A phenylalanine on a β-strand, with a tyrosine, a leucine and an isoleucine nearby, marks the site addressed here on an Arm DNA-binding domain-containing protein from Gammaproteobacteria.

Target sequence: MSLSDNWLRAINGNPYLEKPEFADRDGLSVRITPAGTITWQYRFRIDNPSGCLTFGLYPDLGLADARKLVPV

Starting minibinder, 90 residues: STKEQVMALITTIFATAALNVINKLKGKGPSKKDVEKEFAKAISNALGNVDFDPSYSSKTLSLFEKETKEYYEKNFNKIVEELYEYLKSQ

Backbone model:
């Protein structure tokens, strides 16, 4: 399942006690703190090991723009 | 290929740095020198936000460092020009 703007807006800035990470596509994901802070992450692999780039905050960086920044 | 995967990460790092410069400077009428300074800072910050698994080989990490330096040297001034023109048009 991919992320939605409505869901992100509902989460943002509100107490959050559920699963802390949700994938979108192409390695894009969000991490959500108990305070409702939403951070964009790009999970990548080079050969076998994985890594993570943390690159912004919702809503300063919206869903459409976050999707444009990650490789496809 | 390993190099293609490295380049995908590098271009993403530079793209996110460029967007951070736009967000920081839009509406402020920055000089080209302001853009240059902020972009260098944003790249350094974005590089600091990369978390490589400890199992990454020194060979792969060295390739990343080499390719990042080459990309910077080749593209830094061009991207600064593009950012400045965009911010000026705002």

All structures and outcomes come from computation, with none measured at the bench.

The binder's first helix crosses target Ile46, Phe44, Phe55 and Leu69, while binder Asn49, Asp51 and Asp53 pair backbone to backbone with a target strand. Each step mutates the template, meaning the best design so far. Mutations always refer to the binder.

## Step 1: Ala15Lys, Val50Ile

Ala15Lys with Val50Ile gives a better predicted binder, which becomes the template. In the first helix, lysine rests against target Leu69, which alanine only grazed. On the binder's strand, isoleucine brings an extra carbon to target Phe44. Fuller packing at either spot may outweigh the hydrogen bond that binder Thr12 loses to the target backbone.

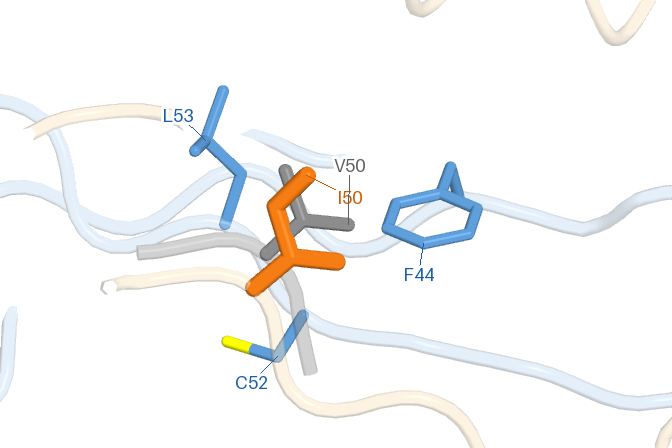
Val50Ile beside target Phe44 and Leu53, with the old side chain gray, the new one orange and target residues blue. Only one of the repeated predictions is pictured each time, with dashes for its possible hydrogen bonds; only those that persist from model to model count as bonds in the text.

## Step 2: Leu9Ala, Tyr56Pro

With Leu9Ala and Tyr56Pro, the design is expected to be a far weaker binder, and no reliable complex emerges. In the template, binder Leu9 meets target Tyr42 and Phe44, while the loop residue Tyr56 hydrogen-bonds to the backbone of target Ile46 and Pro49. Both replacements probably give up contact.

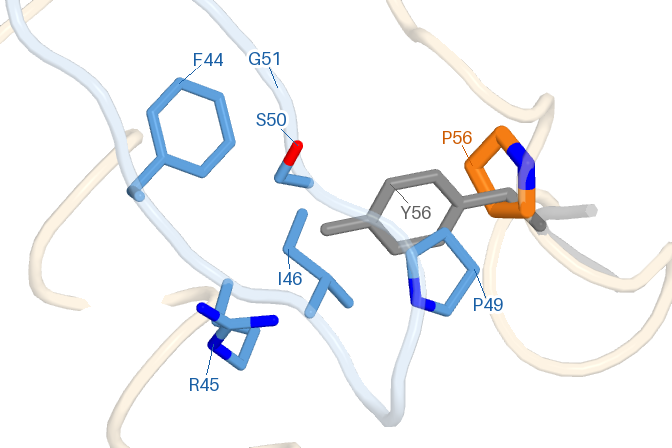
Tyr56Pro near target Ile46, Pro49 and Ser50.

## Step 3: Thr16Asn, Phe52His

Thr16Asn plus Phe52His makes a much poorer predicted binder, whose placement is uncertain. The original threonine lies against target Phe55 and Leu69, and the phenylalanine against target Phe44. Added polarity plausibly suits these hydrophobic surfaces badly.

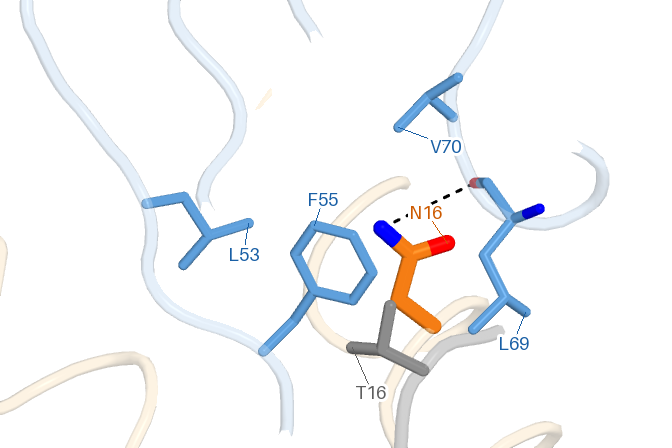
Thr16Asn with target Phe55 and Leu69.

## Step 4: Leu9Glu, Leu19Arg

A far weaker binder is expected from Leu9Glu and Leu19Arg. There is no dependable structure to inspect, but glutamate would put a charge against the target's aromatic rings. Arginine replaces a leucine that touches target Leu61, Asp65 and Leu69, and may add to the cost.

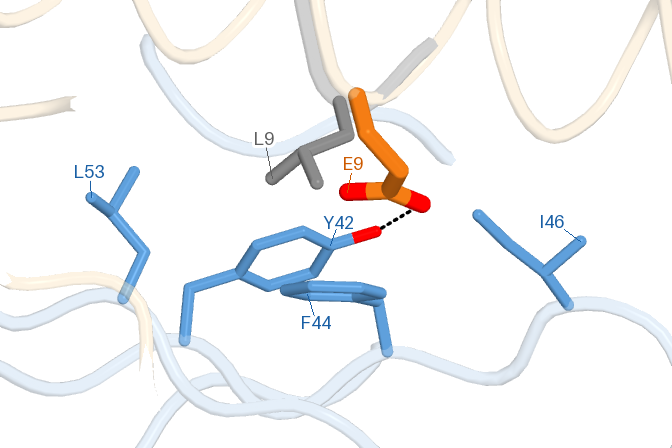
Leu9Glu beside target Tyr42 and Phe44.

## Step 5: Leu9Met, Lys15Tyr, Tyr56Phe

Together, Leu9Met, Lys15Tyr and Tyr56Phe yield a much poorer predicted binder. Methionine is more flexible than leucine, tyrosine adds bulk near target Leu69, and phenylalanine lacks a hydroxyl to offer the target backbone. Without a trustworthy complex, the cause stays open.

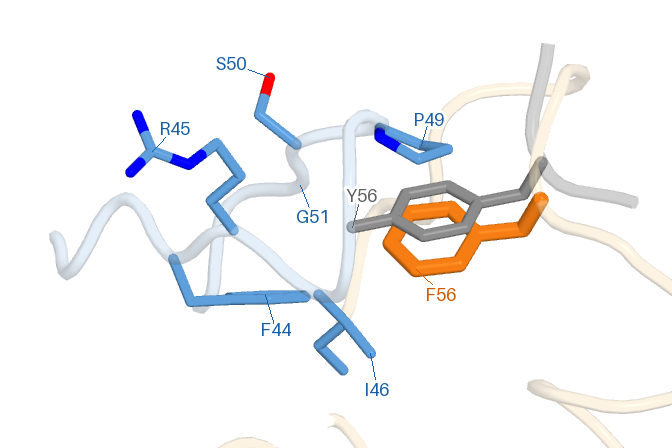
Tyr56Phe near target Ile46 and Pro49.

## Step 6: Val6Ile, Tyr56Val

Val6Ile and Tyr56Val leave predicted binding about the same, so the template stays. Position 6 still touches target Ile46. Valine at 56 gives up tyrosine's hydrogen bonds and keeps only target Ser50. Gains elsewhere, including the restored hydrogen bond from binder Thr12, may compensate.

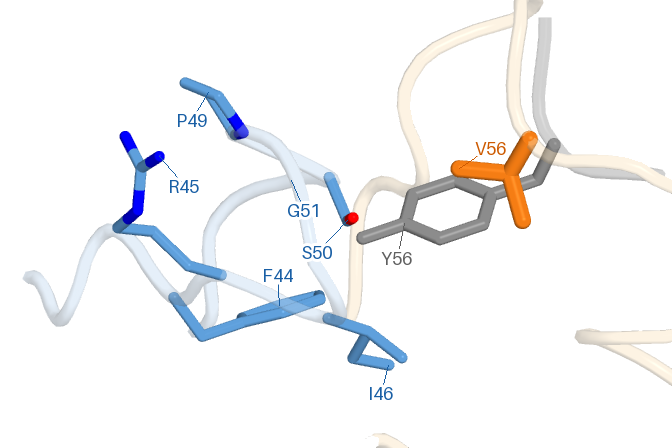
Tyr56Val with target Ile46, Pro49 and Ser50.

## Step 7: Ala8Val, Ala46Leu

The design with Ala8Val and Ala46Leu is expected to be a stronger binder, and both carry forward. Valine keeps the contact with target Pro71. From the second helix, leucine reaches target Phe55, whereas alanine merely brushed target Leu53. Either larger side chain could help by burying more nonpolar surface.

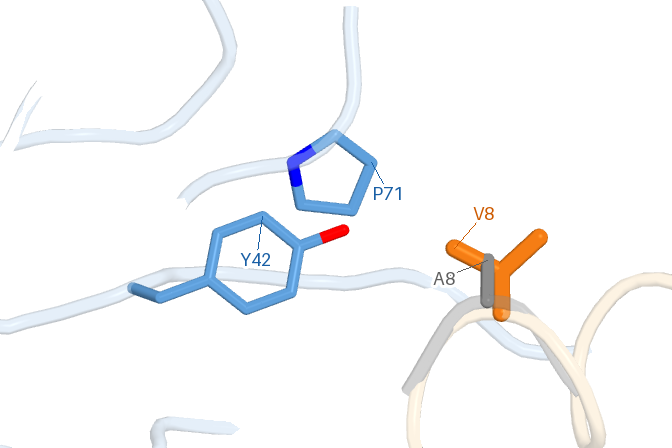
Ala8Val beside target Tyr42 and Pro71.

## Step 8: Gln5Glu, Phe39Leu, Ser55Ala

Gln5Glu, Phe39Leu and Ser55Ala produce a comparable predicted binder and are not kept. Glutamate preserves glutamine's contacts but sits near the like charge of target Asp47. Alanine settles against target Pro49, perhaps offsetting that repulsion. Position 39 makes no lasting target contact with either side chain.

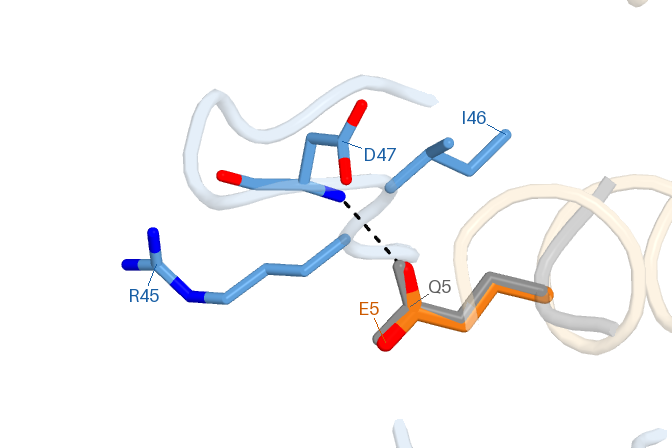
Gln5Glu near target Ile46 and Asp47.

## Step 9: Lys15Asn, Ile50Leu

Predicted binding hardly moves with Lys15Asn and Ile50Leu, and the template stands. The shorter asparagine loses lysine's hydrogen bond to the backbone of target Lys68 and most of its contact with target Leu69. Leucine touches target Leu53 as well as Phe44, so loss and gain may cancel.

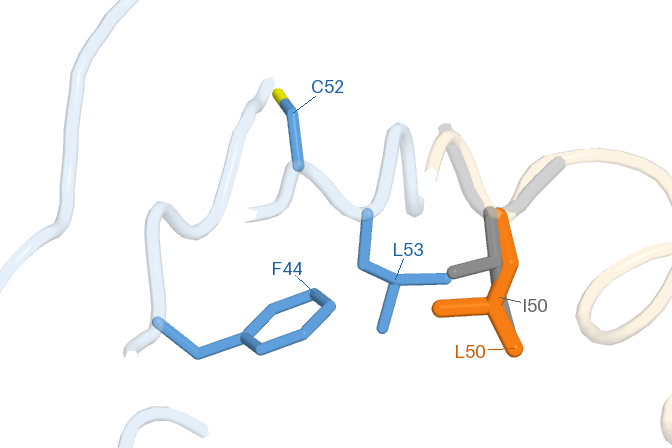
Ile50Leu with target Phe44 and Leu53.

## Step 10: Val6Leu, Asp51Thr, Thr60Lys

Combining Val6Leu, Asp51Thr and Thr60Lys gives a poorer predicted binder. Leucine still meets target Ile46, and threonine keeps the backbone pairing with target Cys52. From the third helix, lysine even adds a salt bridge to target Asp47 and a hydrogen bond to the backbone of target Ile46. These contacts do not explain the decline.

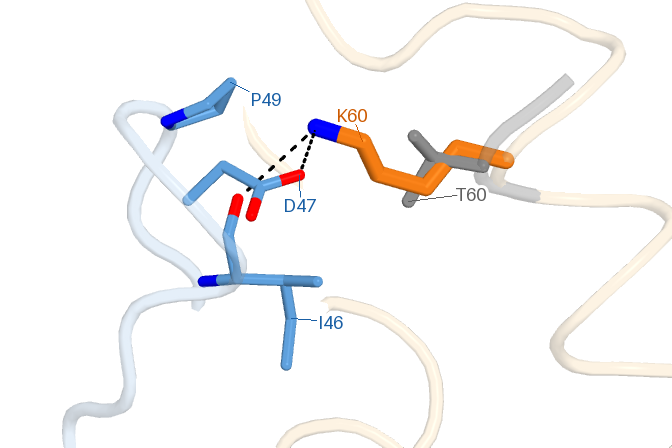
Thr60Lys beside target Ile46 and Asp47.

## Step 11: Val6Ile, Leu9Gly, Lys15Asp

After Val6Ile, Leu9Gly and Lys15Asp, a far weaker binder is expected, with no settled position on the target. Val6Ile was tolerated in step 6, which points toward the other two. Glycine removes the side chain facing target Phe44 and can loosen the helix, while aspartate lacks lysine's reach toward target Lys68 and Leu69.

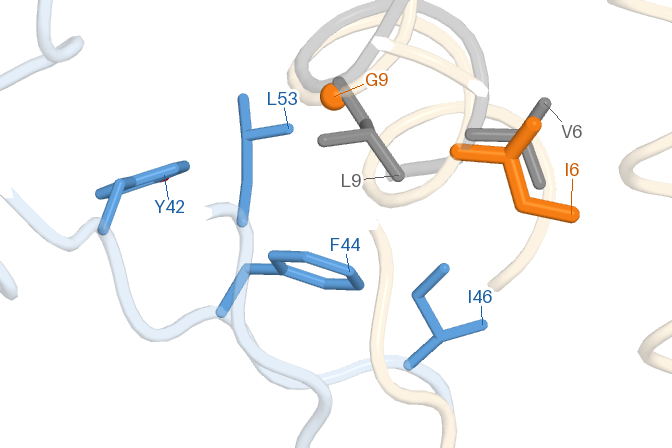
Leu9Gly and Val6Ile near target Tyr42, Phe44 and Ile46.

## Step 12: Phe52Leu, Tyr56Arg

Phe52Leu and Tyr56Arg make the design a poorer predicted binder. Leucine still contacts target Phe44. Arginine keeps the hydrogen bonds to the target backbone but loses tyrosine's close fit against target Ile46, Pro49 and Ser50. The loss of either ring's broad surface may be responsible.

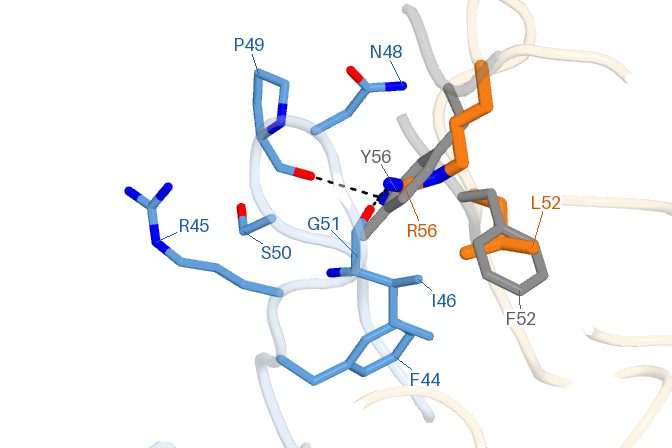
Tyr56Arg and Phe52Leu with target Phe44, Ile46 and Pro49.

## Step 13: Thr16Asp, Leu46Ile

The variant carrying Thr16Asp and Leu46Ile is expected to be a much weaker binder. Aspartate remains against target Phe55 and Leu69, where burying a charge is probably costly. Isoleucine fails to reach target Phe55 as leucine did, and binder Asn49 loses its hydrogen bonds to target Thr54.

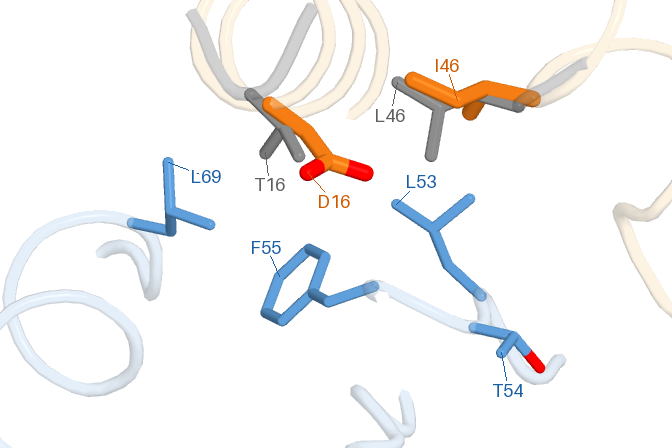
Thr16Asp and Leu46Ile beside target Leu53, Phe55 and Leu69.

## Step 14: Gln5Glu, Val6Glu

A poorer predicted binder results from Gln5Glu with Val6Glu. Both glutamates touch target Ile46, but binder positions 2 and 5 no longer hydrogen-bond to target Asp47. As Gln5Glu was tolerated in step 8, a second acid near this hydrophobic and acidic loop is a plausible cause.

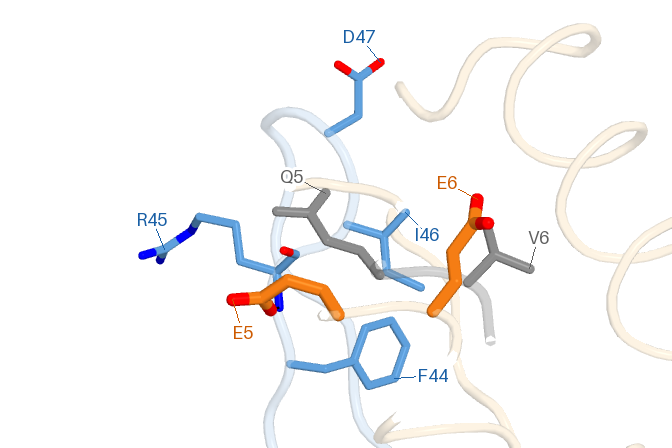
Gln5Glu and Val6Glu near target Arg45, Ile46 and Asp47.

## Step 15: Gln5Trp, Leu9Lys

Gln5Trp and Leu9Lys give a far poorer predicted binder that cannot be placed reliably. Bulky tryptophan replaces a glutamine bonded to the backbone of target Asp47, and lysine would bring a charge to target Tyr42 and Phe44. Either could upset the fit.

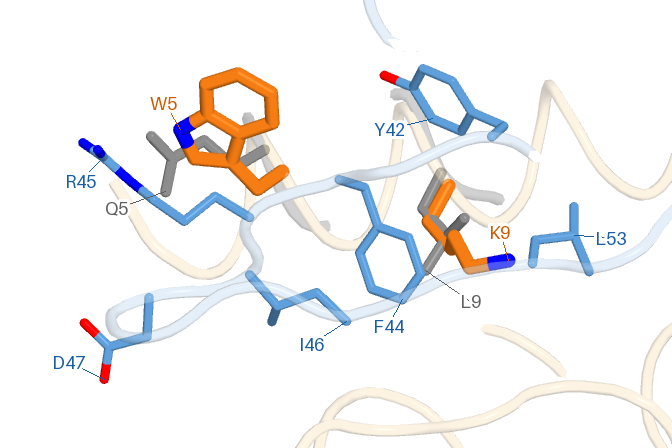
Gln5Trp and Leu9Lys with target Tyr42, Phe44 and Asp47.

## Step 16: Thr16Val, Leu19Gln, Asn20Leu

With Thr16Val, Leu19Gln and Asn20Leu, the design is expected to be a stronger binder and becomes the template. Valine offers target Phe55 and Leu69 threonine's shape without the hydroxyl. Glutamine keeps target Leu69 but leaves Asp65, and leucine reaches target Leu61 where asparagine had no steady partner. Binder Asn23 also gains a hydrogen bond to the backbone of target Asp60. Better hydrophobic matching probably helps, though no single mutation can be credited.

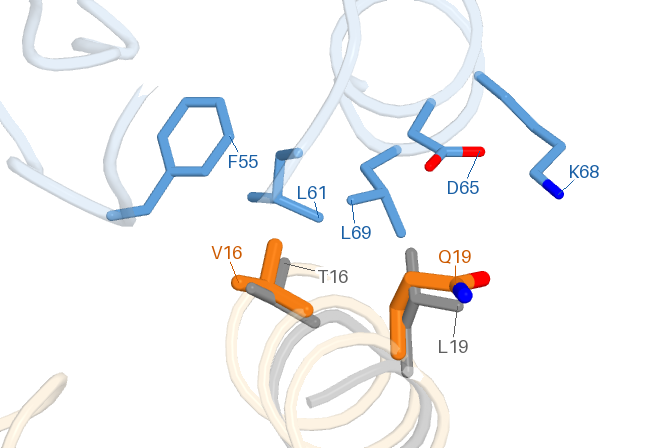
Leu19Gln and Thr16Val beside target Phe55, Leu61 and Leu69.

## Step 17: Thr2Ser, Asp53Glu, Ser55Tyr

Thr2Ser, Asp53Glu and Ser55Tyr leave expected binding essentially unchanged and are set aside. Serine loses the hydrogen bond to target Asp47, and glutamate trades backbone pairing with target Ser50 for a salt bridge to target Arg43, possibly an even exchange overall. Position 55 still only skims target Pro49.

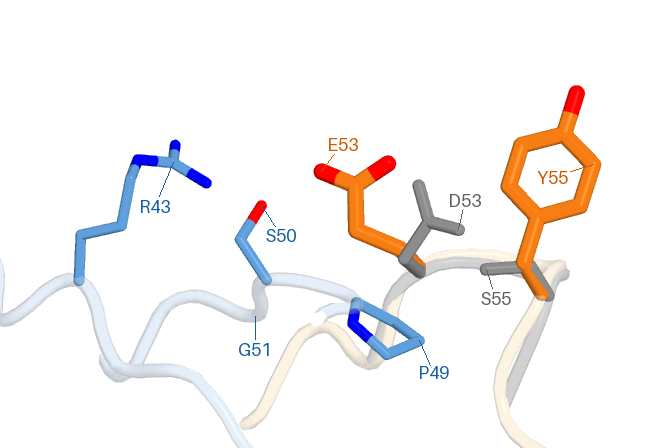
Asp53Glu and Ser55Tyr near target Arg43, Pro49 and Ser50.

## Step 18: Leu9His, Val16Trp, Asn49Met

Leu9His, Val16Trp and Asn49Met add up to a much poorer predicted binder. Histidine hydrogen-bonds to target Tyr42 and tryptophan touches more of the target than valine did, but position 49 loses its backbone pairing with target Thr54. Buried polarity, crowding or the frayed pairing may outweigh the new contacts.

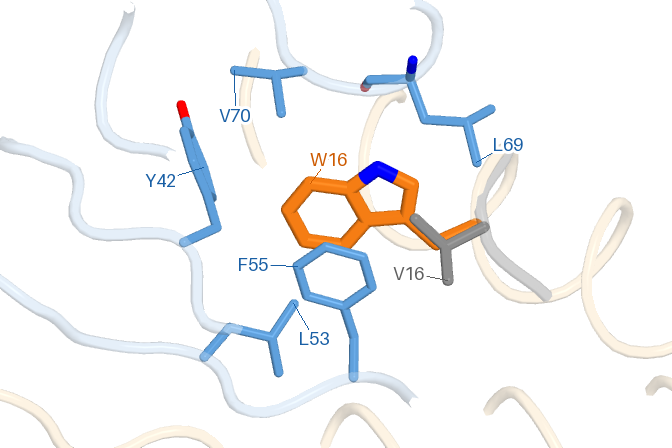
Val16Trp with target Tyr42, Leu53, Phe55 and Leu69.

## Step 19: Asn23Ile, Ile50Trp

A far weaker binder is expected with Asn23Ile and Ile50Trp. Isoleucine exchanges the hydrogen bond to target Asp60 for contact with target Leu61. Tryptophan covers target Phe44 and Leu53, but binder Phe52 loses its hold on that phenylalanine, suggesting that the large ring crowds out its neighbor.

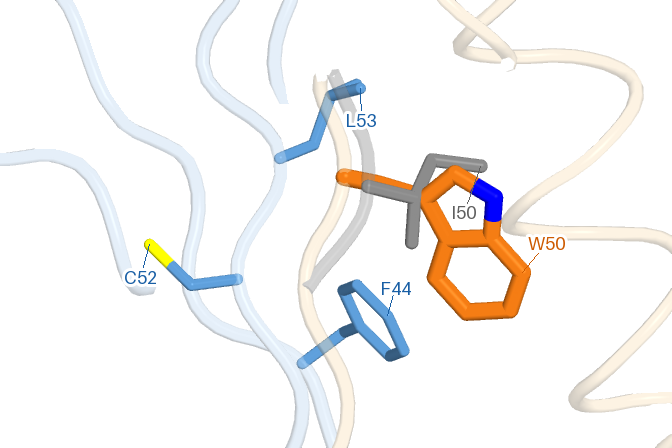
Ile50Trp beside target Phe44, Cys52 and Leu53.

## The resulting design

The best design is the template from step 16, carrying Ala8Val, Ala15Lys, Thr16Val, Leu19Gln, Asn20Leu, Ala46Leu and Val50Ile. It is a far better predicted binder than the start, with a confidently modelled interface.

Final sequence: STKEQVMVLITTIFKVAAQLVINKLKGKGPSKKDVEKEFAKAISNLLGNIDFDPSYSSKTLSLFEKETKEYYEKNFNKIVEELYEYLKSQ

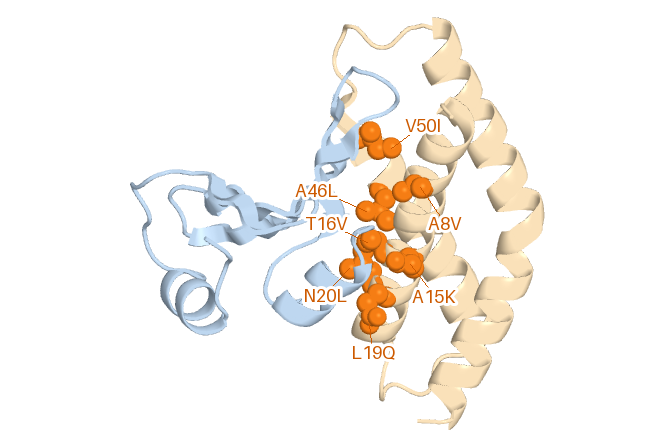
The whole final complex, with the target pale blue, the binder pale orange and side chains that differ from the start as orange spheres.

## What this target wants

The predictions favor medium-sized hydrophobic side chains over two patches, though grouped mutations make each preference an inference. Binder Leu9, Ile50 and the aromatic Phe52 surround target Phe44, while binder Val16, Leu20 and Leu46 cover target Leu53, Phe55, Leu61 and Leu69. At the edges, binder Val6 and Val8 meet target Ile46 and Pro71.

The favored design also pairs its backbone with the target strand at positions 49, 51 and 53, and hydrogen-bonds to the target backbone through Gln5, Lys15, Asn23 and Tyr56. Positions 5, 15 and 56 accept some substitutions.

The predictions argue for keeping binder Leu9, since every design replacing it fares far worse. They also disfavor added polarity at position 16, tryptophan at 16 or 50, and paired acids near target Asp47. An added salt bridge or a wider spread of contacts does not by itself ensure a better predicted binder.